# Nanobody variants against a RelE/ParE family toxin

The target was a type II toxin-antitoxin system RelE/ParE family toxin from Gammaproteobacteria.

Target sequence: MAFTLSQQAEQDLIDIFITGAKQFGIAQAKRYHLQFKNTFEFLAAHPQAAPLRTEIEPPVRIHPTGSHLVIYQQMVDSSIFIIRICHSHEDWLSKGF

Starting nanobody, numbered sequentially along the chain: EVQLQASGGGFVQPGGSLRLSCAASGSLDDIPGVGWFRQAPGKEREFVSAIVSLIIERSYYADSVKGRFTISRDNSKNTVYLQMNSLRAEDTATYYCAPYQRGKPVKEYDYWGQGTQVTVSS

The predicted pose of the binder on its target:
């Protein structure tokens, strides 16, 4: 099963990489991004691993990775679409989808 | 730190093609992506194209070059290329490549290298 990233999710990953590389070094930033890749592959294999949050518009699924939350949807073709990657202490509902 | 060196510029007639190279001193995997920028005499430096290769590879283009330029990455050569087709006089500029940081204004980049000159003239 495949996954794709929104433009905003890609920018989220870029920001996370740059911040992590500055604070903890390039090696740690690369290890953290491997965790995201593994999470996306896991969610692509198990698109319904996280419950659907119908209280959110549009409805989304939310799965943690490290200190971040992966916000995604299952598409009609059973692939997943990664919408945003938000810090777990952030007001991610107000960022807009 | 990864250092990037642009090369491959030259003189070309309008409608011609040219391929620029951005060779990295370290691994391209150590940076989120590579951006191409250009500066014509008397003008501000502007964004041209970028390739982001964190998890999924994606390419971005300024509107003025979309459809004519193609950015690509060759991992075996640790190099990013900018294929420039259908060149016009207004593409004449010094071209630079740099580690790409979205949301960072072009004027706030502090490392630019020497760049490579592209001259489109009949």
């Amino acid at each position: 099963m495949a996954f794709t990233l929104s433009q905003q999710a890609e920018q989220d990953l870029i920001d996370i990489f740059i911040t992590g590389a500055k604070q903890f070094g390039i090696a740690q930033a690369k290890r953290y991004h491997l965790q995201f890749k593994n999470t996306f592959e896991f969610l692509a294999a198990h698109p319904q691993a996280a419950p659907l949050r119908t209280e959110i518009e549009p409805p989304v699924r939310i799965h943690p990775t490290g200190s971040h939350l992966v916000i995604y949807q299952q598409m009609v073709d059973s692939s997943i679409f990664i919408i945003r990657i938000c810090h777990s202490h952030e007001d991610w509902l107000s960022k807009g989808f | 730190e990864v250092q990037l060196q642009a090369s491959g510029g030259g003189f070309v007639q309008p409608g011609g093609s040219l391929r620029l190279s951005c060779a990295a001193s370290g691994s391209l995997d150590d940076i989120p992506g590579v951006g191409w920028f250009r500066q014509a005499p008397g003008k501000e430096r502007e964004f041209v194209s970028a390739i982001v290769s964190l998890i999924i590879e994606r390419s971005y283009y300024a509107d003025s070059v979309k459809g004519r330029f193609t950015i690509s990455r060759d991992n075996s050569k640790n190099t990013v290329y900018l294929q420039m087709n259908s060149l016009r006089a207004e593409d004449t500029a010094t071209y630079y490549c740099a580690p790409y940081q979205r949301g960072k204004p072009v004027k706030e980049y502090d490392y630019w290298g020497q760049g490579t000159q592209v001259t489109v003239s009949s």

All structures and binding outcomes described here were computed predictions, not measurements.

## 1. Ile56Glu

The Ile56Glu variant was predicted to lose much of the affinity of the starting nanobody, the first template. In CDR2, Ile56 had rested against Phe3 and Leu5 on a target strand. The variant could not be placed reliably, probably because a carboxylate was a poor match for that nonpolar patch.

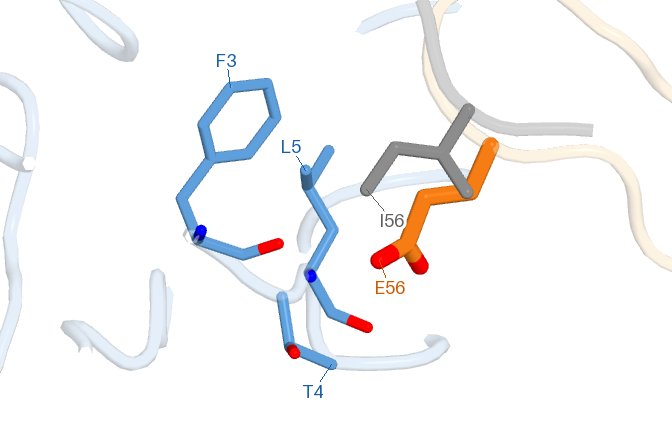
Ile56Glu beside target Phe3, Thr4 and Leu5, with the old side chain gray, the new one orange and target residues blue. In every panel, a dashed line is a polar contact in that particular model; the text goes by what most predictions agree on, which may be fewer bonds.

## 2. Asp29Gly and Ile31Val

With Asp29Gly and Ile31Val in place, modelled binding was far worse than the template's. These CDR1 residues had only grazed the target, Asp29 at Lys30 and Ile31 at Phe17, yet no dependable complex emerged. Such light contacts did not explain the loss, although the mutations may have disturbed the loop's shape.

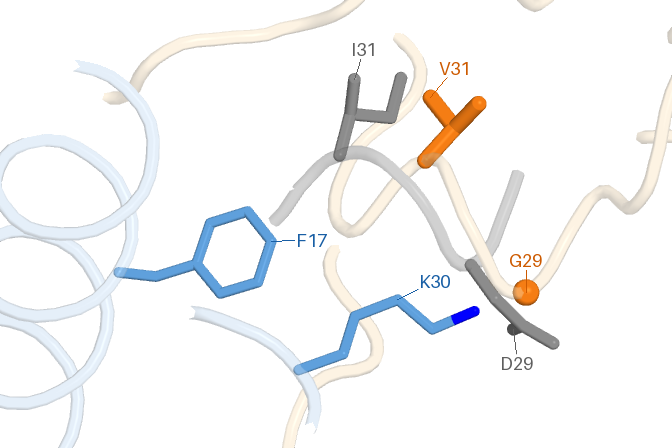
Asp29Gly and Ile31Val with target Phe17 and Lys30.

## 3. Asp30Asn and Arg58Phe

Once Asp30Asn and Arg58Phe were made, the binder was expected to grip more loosely than the template, and its placement was uncertain. Asp30 in CDR1 had touched target Ile26 and formed a salt bridge with Lys30. Arg58 in CDR2 had lain against target Leu5 and Glu10 and hydrogen-bonded to the backbone of Leu5 and Ser6. Asparagine lacks the charge and phenylalanine the hydrogen-bond donors, so either mutation could have been responsible.

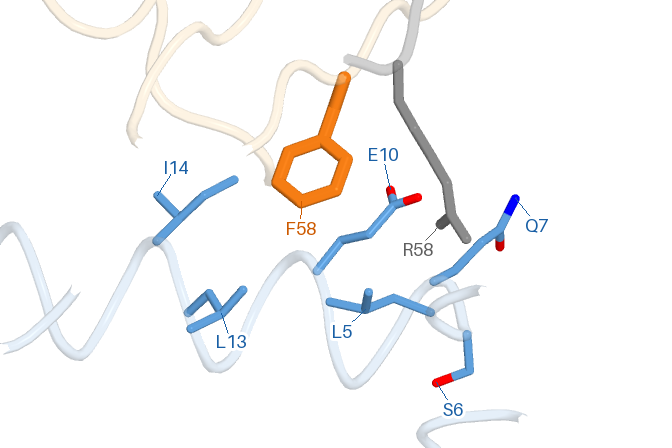
Arg58Phe with target Leu5, Ser6, Gln7 and Glu10.

## 4. Leu54Val and Ile55Tyr

Swapping in Leu54Val and Ile55Tyr gave a far weaker predicted binder with no trustworthy orientation. In CDR2, Leu54 had met target Leu13, Ile14, Phe17 and His33, while Ile55 had nestled among target Phe3, Leu13, Phe36, Lys37 and Phe40. Valine may have been too short for this largely hydrophobic surface, tyrosine too bulky, or both.

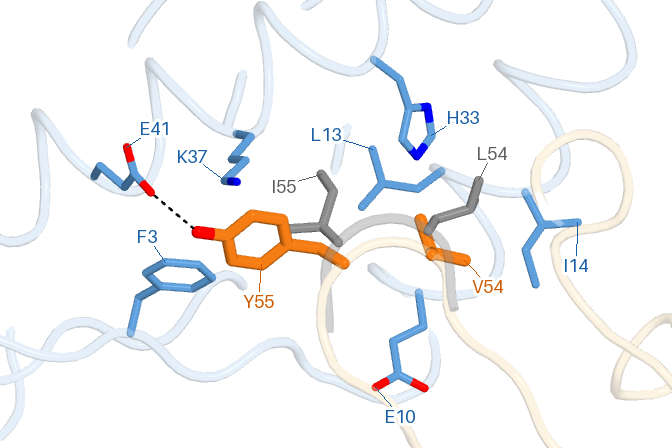
Leu54Val and Ile55Tyr with target Phe3, Leu13, Ile14, His33 and Lys37.

## 5. Val52Lys

Val52Lys was computed to be strongly unfavorable. Val52 in CDR2 had sat against target Glu10 and Ile14, whereas the variant found no clear binding position. Although lysine could in principle pair with the glutamate, its long, charged side chain probably did not fit the space that valine had filled.

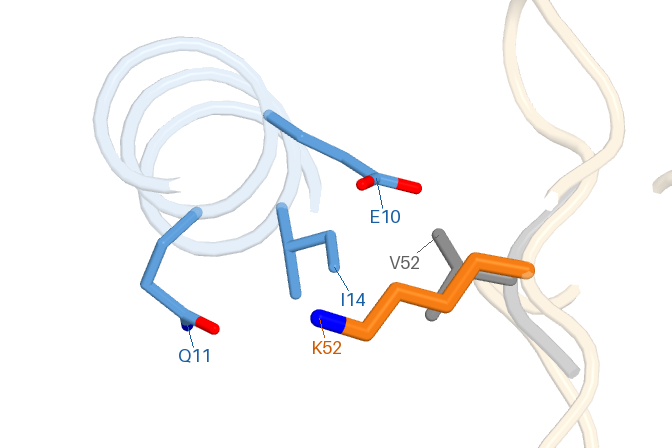
Val52Lys with target Glu10, Gln11 and Ile14.

## 6. Ile56Ser

The Ile56Ser variant was predicted to suffer a large drop in affinity. Isoleucine had covered target Phe3 and Leu5, but serine's contacts could not be assigned with confidence. Since a small neutral residue fared as poorly as glutamate, loss of nonpolar bulk was a likelier common cause than charge alone.

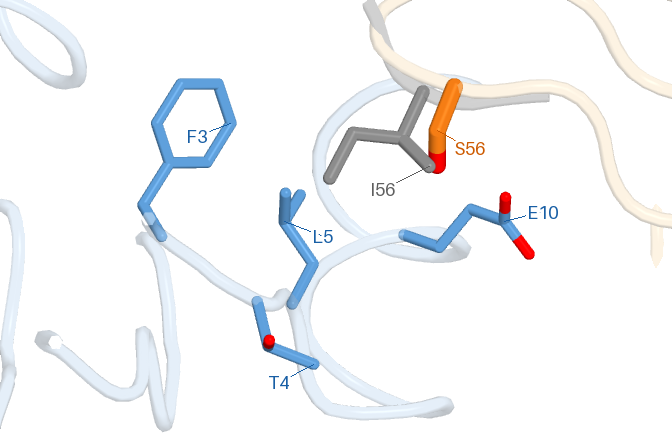
Ile56Ser with target Phe3, Thr4, Leu5 and Glu10.

## 7. Gly103Tyr

With Gly103Tyr in place, the nanobody was modelled to bind better, and this variant became the template. Gly103 in CDR3 had made no consistent contact, whereas tyrosine lay against target Gln11. Adding a ring where there had been no side chain plausibly extended the interface along that helix.

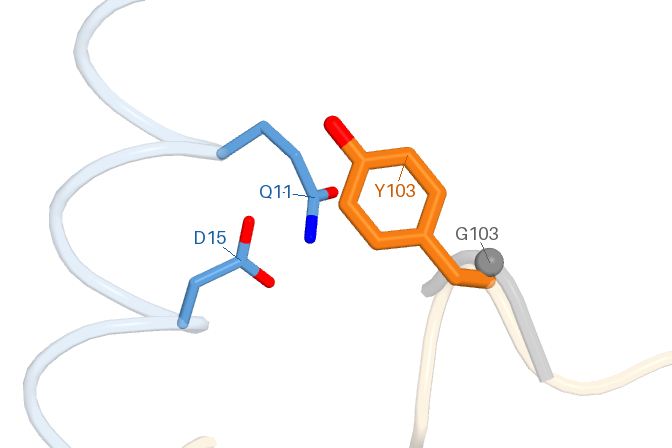
Gly103Tyr with target Gln11 and Asp15.

## 8. Leu54Ile

Once Leu54Ile was made, the predicted grip was about as tight as that of the template, which was retained. Isoleucine met the same target residues as leucine: Leu13, Ile14, Phe17 and His33. The site apparently accepted different branching when size and hydrophobicity were preserved.

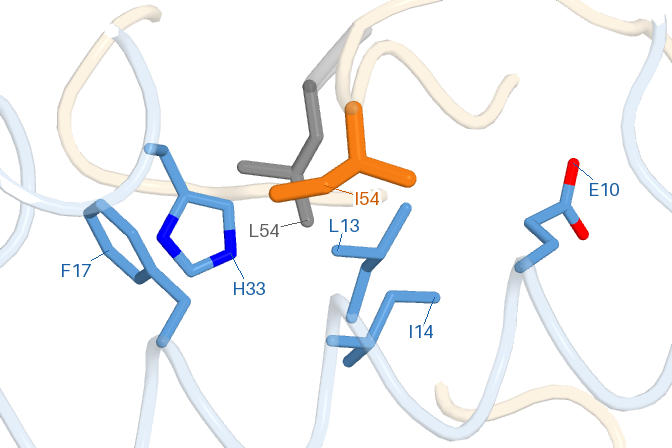
Leu54Ile with target Leu13, Ile14, Phe17 and His33.

## 9. Arg102Gly

Swapping in Arg102Gly produced a stronger predicted binder, which became the template. Arg102 in CDR3 had only brushed target Gln11, and glycine made similarly faint contact with Gln11 and Ile14.

The larger changes lay elsewhere. The backbone of binder Gln101 gained a hydrogen bond to target Gln11, and binder Tyr100 and Ile55 reached target Ile14 and His33, respectively. Binder Val52 lost its packing against target Ile14, as did Tyr103 against target Gln11. Glycine's flexibility may have let CDR3 settle more favorably along the helix.

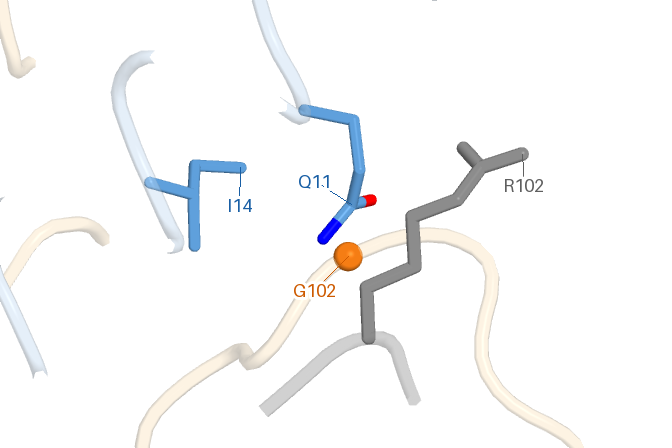
Arg102Gly with target Gln11 and Ile14.

## 10. Pro32Arg and Tyr103Met

Pro32Arg with Tyr103Met was predicted to be highly unfavorable. Pro32 in CDR1 had covered target Ile14, Phe17 and Ile18, while arginine met Phe17 and His33. Met103 kept tyrosine's packing against target Gln7 and the bond from its own backbone to Gln11, but lost a hydrogen bond to Gln7.

CDR2 contacts also shifted: binder Val52, Leu54 and Ile56 parted from target Glu10, Phe17 and Phe3, respectively, although Leu54 and Ile55 gained other contacts. A charge on the hydrophobic patch was a plausible cause, but neither mutation was tested alone.

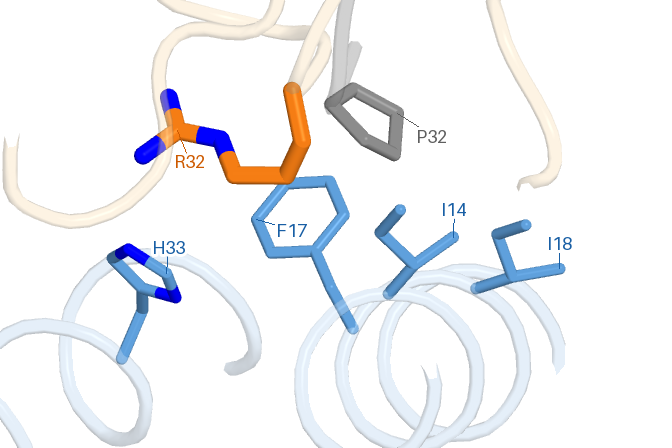
Pro32Arg with target Ile14, Phe17, Ile18 and His33.

## 11. Val52Asn and Arg58Ser

The variant carrying Val52Asn and Arg58Ser was expected to lose affinity. Val52 had pressed against target Glu10, while Arg58 had formed a salt bridge with that glutamate and a hydrogen bond to the target's Leu5 backbone. Asn52 merely skimmed target Glu10 and Ile14, and Ser58 scarcely reached Glu10. Together, the mutations seemed to loosen CDR2's hold around this acidic residue.

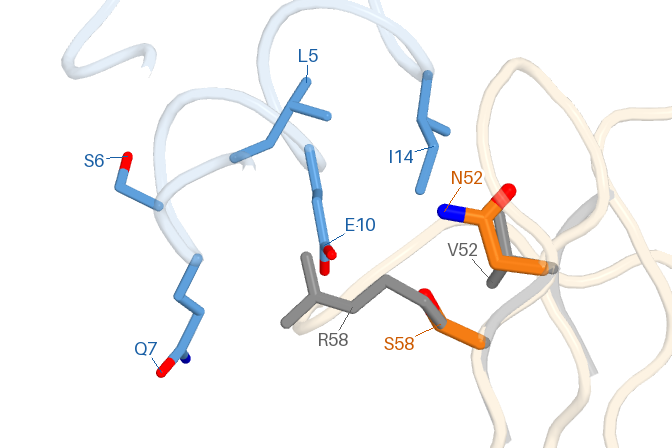
Val52Asn and Arg58Ser with target Leu5, Glu10 and Ile14.

## 12. Tyr100Arg and Gln101Glu

With Tyr100Arg and Gln101Glu in CDR3, computed binding was worse than the template's. Tyr100 had covered target Ile14, and Gln101 had leaned on target Ile18 while its backbone bonded to Gln11. Both replacements made only glancing contact with those three residues, suggesting that charged side chains suited the isoleucines poorly. Renewed packing of binder Val52 and Tyr103 against target Ile14 and Gln11, respectively, did not compensate.

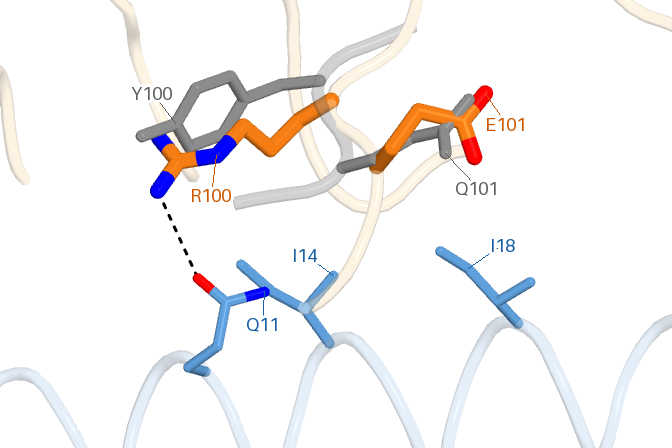
Tyr100Arg and Gln101Glu with target Gln11, Ile14 and Ile18.

## 13. Asp30Trp and Tyr100Pro

Once Asp30Trp and Tyr100Pro were made, the modelled grip was far looser and the binding geometry unresolved. Asp30 had contacted target Ile26 and paired with Lys30, and Tyr100 had covered target Ile14. Tryptophan cannot form a salt bridge, and proline removes the aromatic ring while constraining the backbone, so both may have contributed.

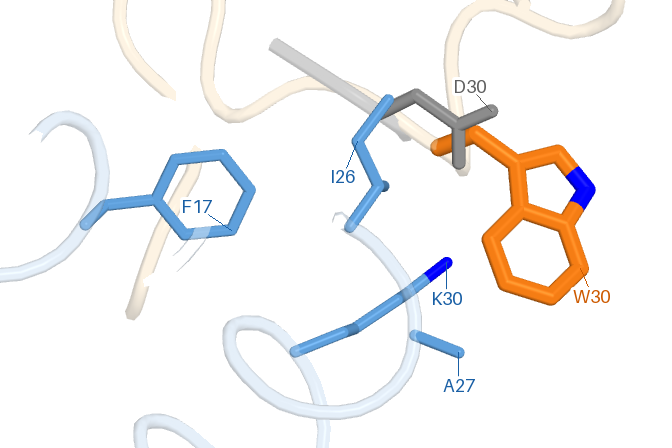
Asp30Trp with target Phe17, Ile26, Ala27 and Lys30.

## 14. Gly102Pro and Tyr103Gly

Swapping in Gly102Pro and Tyr103Gly left a much weaker predicted binder. Proline made firmer contact with target Ile14 than glycine had, but binder position 103 lost its hold on target Gln7. The backbones of binder residues 101 and 103 no longer bonded to target Gln11, and Tyr100 came away from target Ile14. Stiffening one position while stripping its neighbor probably reshaped CDR3.

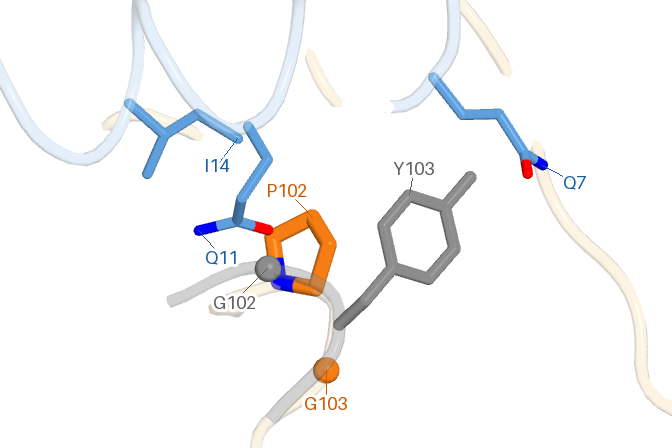
Gly102Pro and Tyr103Gly with target Gln7, Gln11 and Ile14.

## 15. Asp30Ile

Asp30Ile was computed to be unfavorable. Isoleucine preserved the contact with target Ile26 but gave up the salt bridge to Lys30. This single mutation suggested that the negative charge mattered here and that extra hydrophobicity could not replace it.

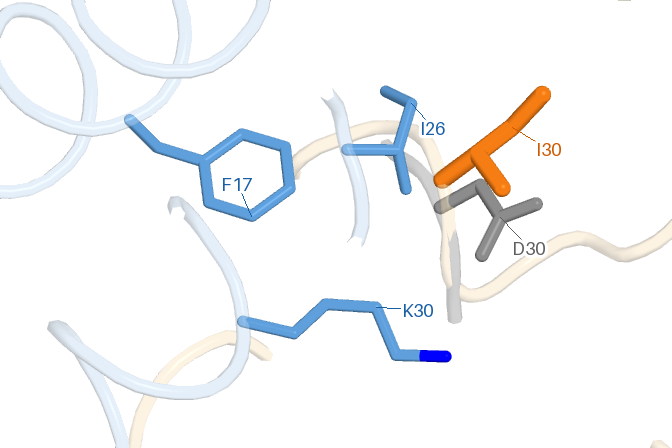
Asp30Ile with target Phe17, Ile26 and Lys30.

## 16. Ser53Tyr and Leu54Ile

The variant combining Ser53Tyr and Leu54Ile was predicted to gain affinity and became the template. Neither serine nor tyrosine at CDR2 position 53 made a lasting target contact. Ile54 retained target Leu13, Phe17 and His33 but lost Ile14. Binder Pro32 also lost target Ile18, and Arg58 its salt bridge to target Glu10.

These contacts did not explain the gain. Leu54Ile alone had been neutral on an earlier template, hinting at an indirect effect of Tyr53 or of the pair.

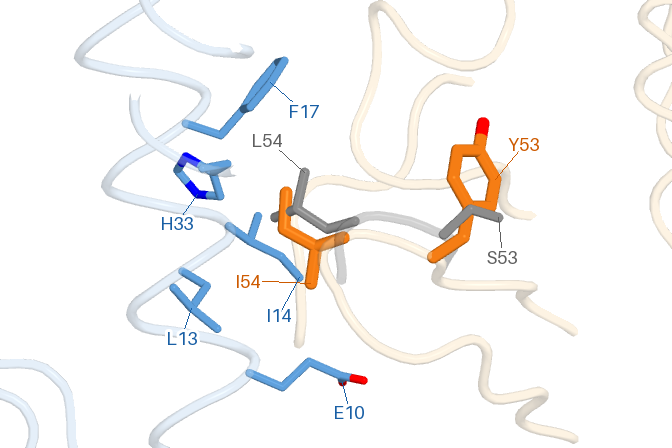
Ser53Tyr and Leu54Ile with target Leu13, Ile14, Phe17 and His33.

## 17. Tyr103Phe

With Tyr103Phe in place, expected binding was about the same, and the template stayed unchanged. Both residues hydrogen-bonded through their backbone to target Gln11, and phenylalanine also rested against Gln7. The tyrosine hydroxyl therefore appeared dispensable in this template.

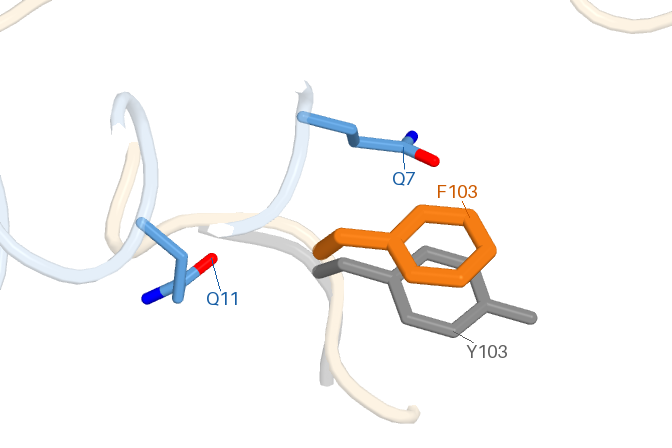
Tyr103Phe with target Gln7 and Gln11.

## 18. Ile56Tyr

Once Ile56Tyr was made, the binder was predicted to grip about as tightly as the template, which was kept. Like isoleucine, tyrosine covered target Phe3, Thr4 and Leu5, and it added a hydrogen bond to the Leu5 backbone. Binder Ile55 gained contact with target Leu5 and Leu13, while Arg58 stopped packing against Leu5. Unlike glutamate and serine, tyrosine presumably offered the strand enough nonpolar surface.

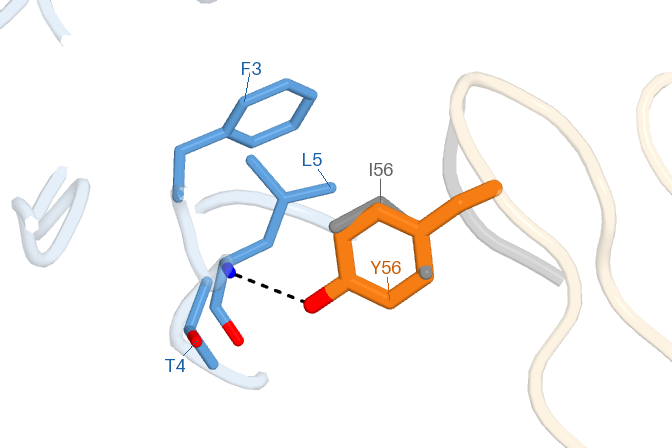
Ile56Tyr with target Phe3, Thr4 and Leu5.

## Final design

Variant 16 was the best design, carrying Ser53Tyr, Leu54Ile, Arg102Gly and Gly103Tyr. It was predicted to bind far better than the starting nanobody, and its interface was modelled with confidence.

Final sequence: EVQLQASGGGFVQPGGSLRLSCAASGSLDDIPGVGWFRQAPGKEREFVSAIVYIIIERSYYADSVKGRFTISRDNSKNTVYLQMNSLRAEDTATYYCAPYQGYKPVKEYDYWGQGTQVTVSS

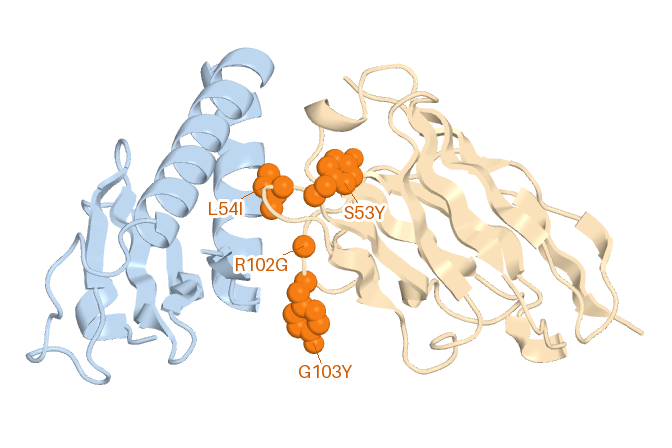
The final complex, with the target pale blue, the binder pale orange and side chains that differ from the start as orange spheres.

## What the target wanted from a binder

The predictions favored a hydrophobic CDR2: compact valine at 52 beside target Glu10, leucine or isoleucine at 54 against target Leu13, Phe17 and His33, and isoleucine at 55 against target Phe3, Lys37 and Phe40. Position 56 suited either isoleucine or tyrosine along the target strand. Binder Pro32, Tyr100 and Gln101 covered the target's Ile14, Phe17 and Ile18 patch. Tyr53 was favored alongside Ile54, for reasons that remained unclear.

The favored polar contacts joined binder Asp30 to target Lys30 and binder Arg58 to the target's Leu5 backbone. Framework Tyr60 hydrogen-bonded to target Glu10 but was never varied. CDR3 did best with glycine at 102 and an aromatic ring at 103, with backbone hydrogen bonds reaching target Gln11.

The predictions argued against lysine at 52, acidic or small polar residues at 56, and removing the charge at 30. On the less direct evidence of paired mutations, they also disfavored replacing Arg58, putting charges opposite target Ile14 and Ile18, and introducing proline at binder position 100 or 102.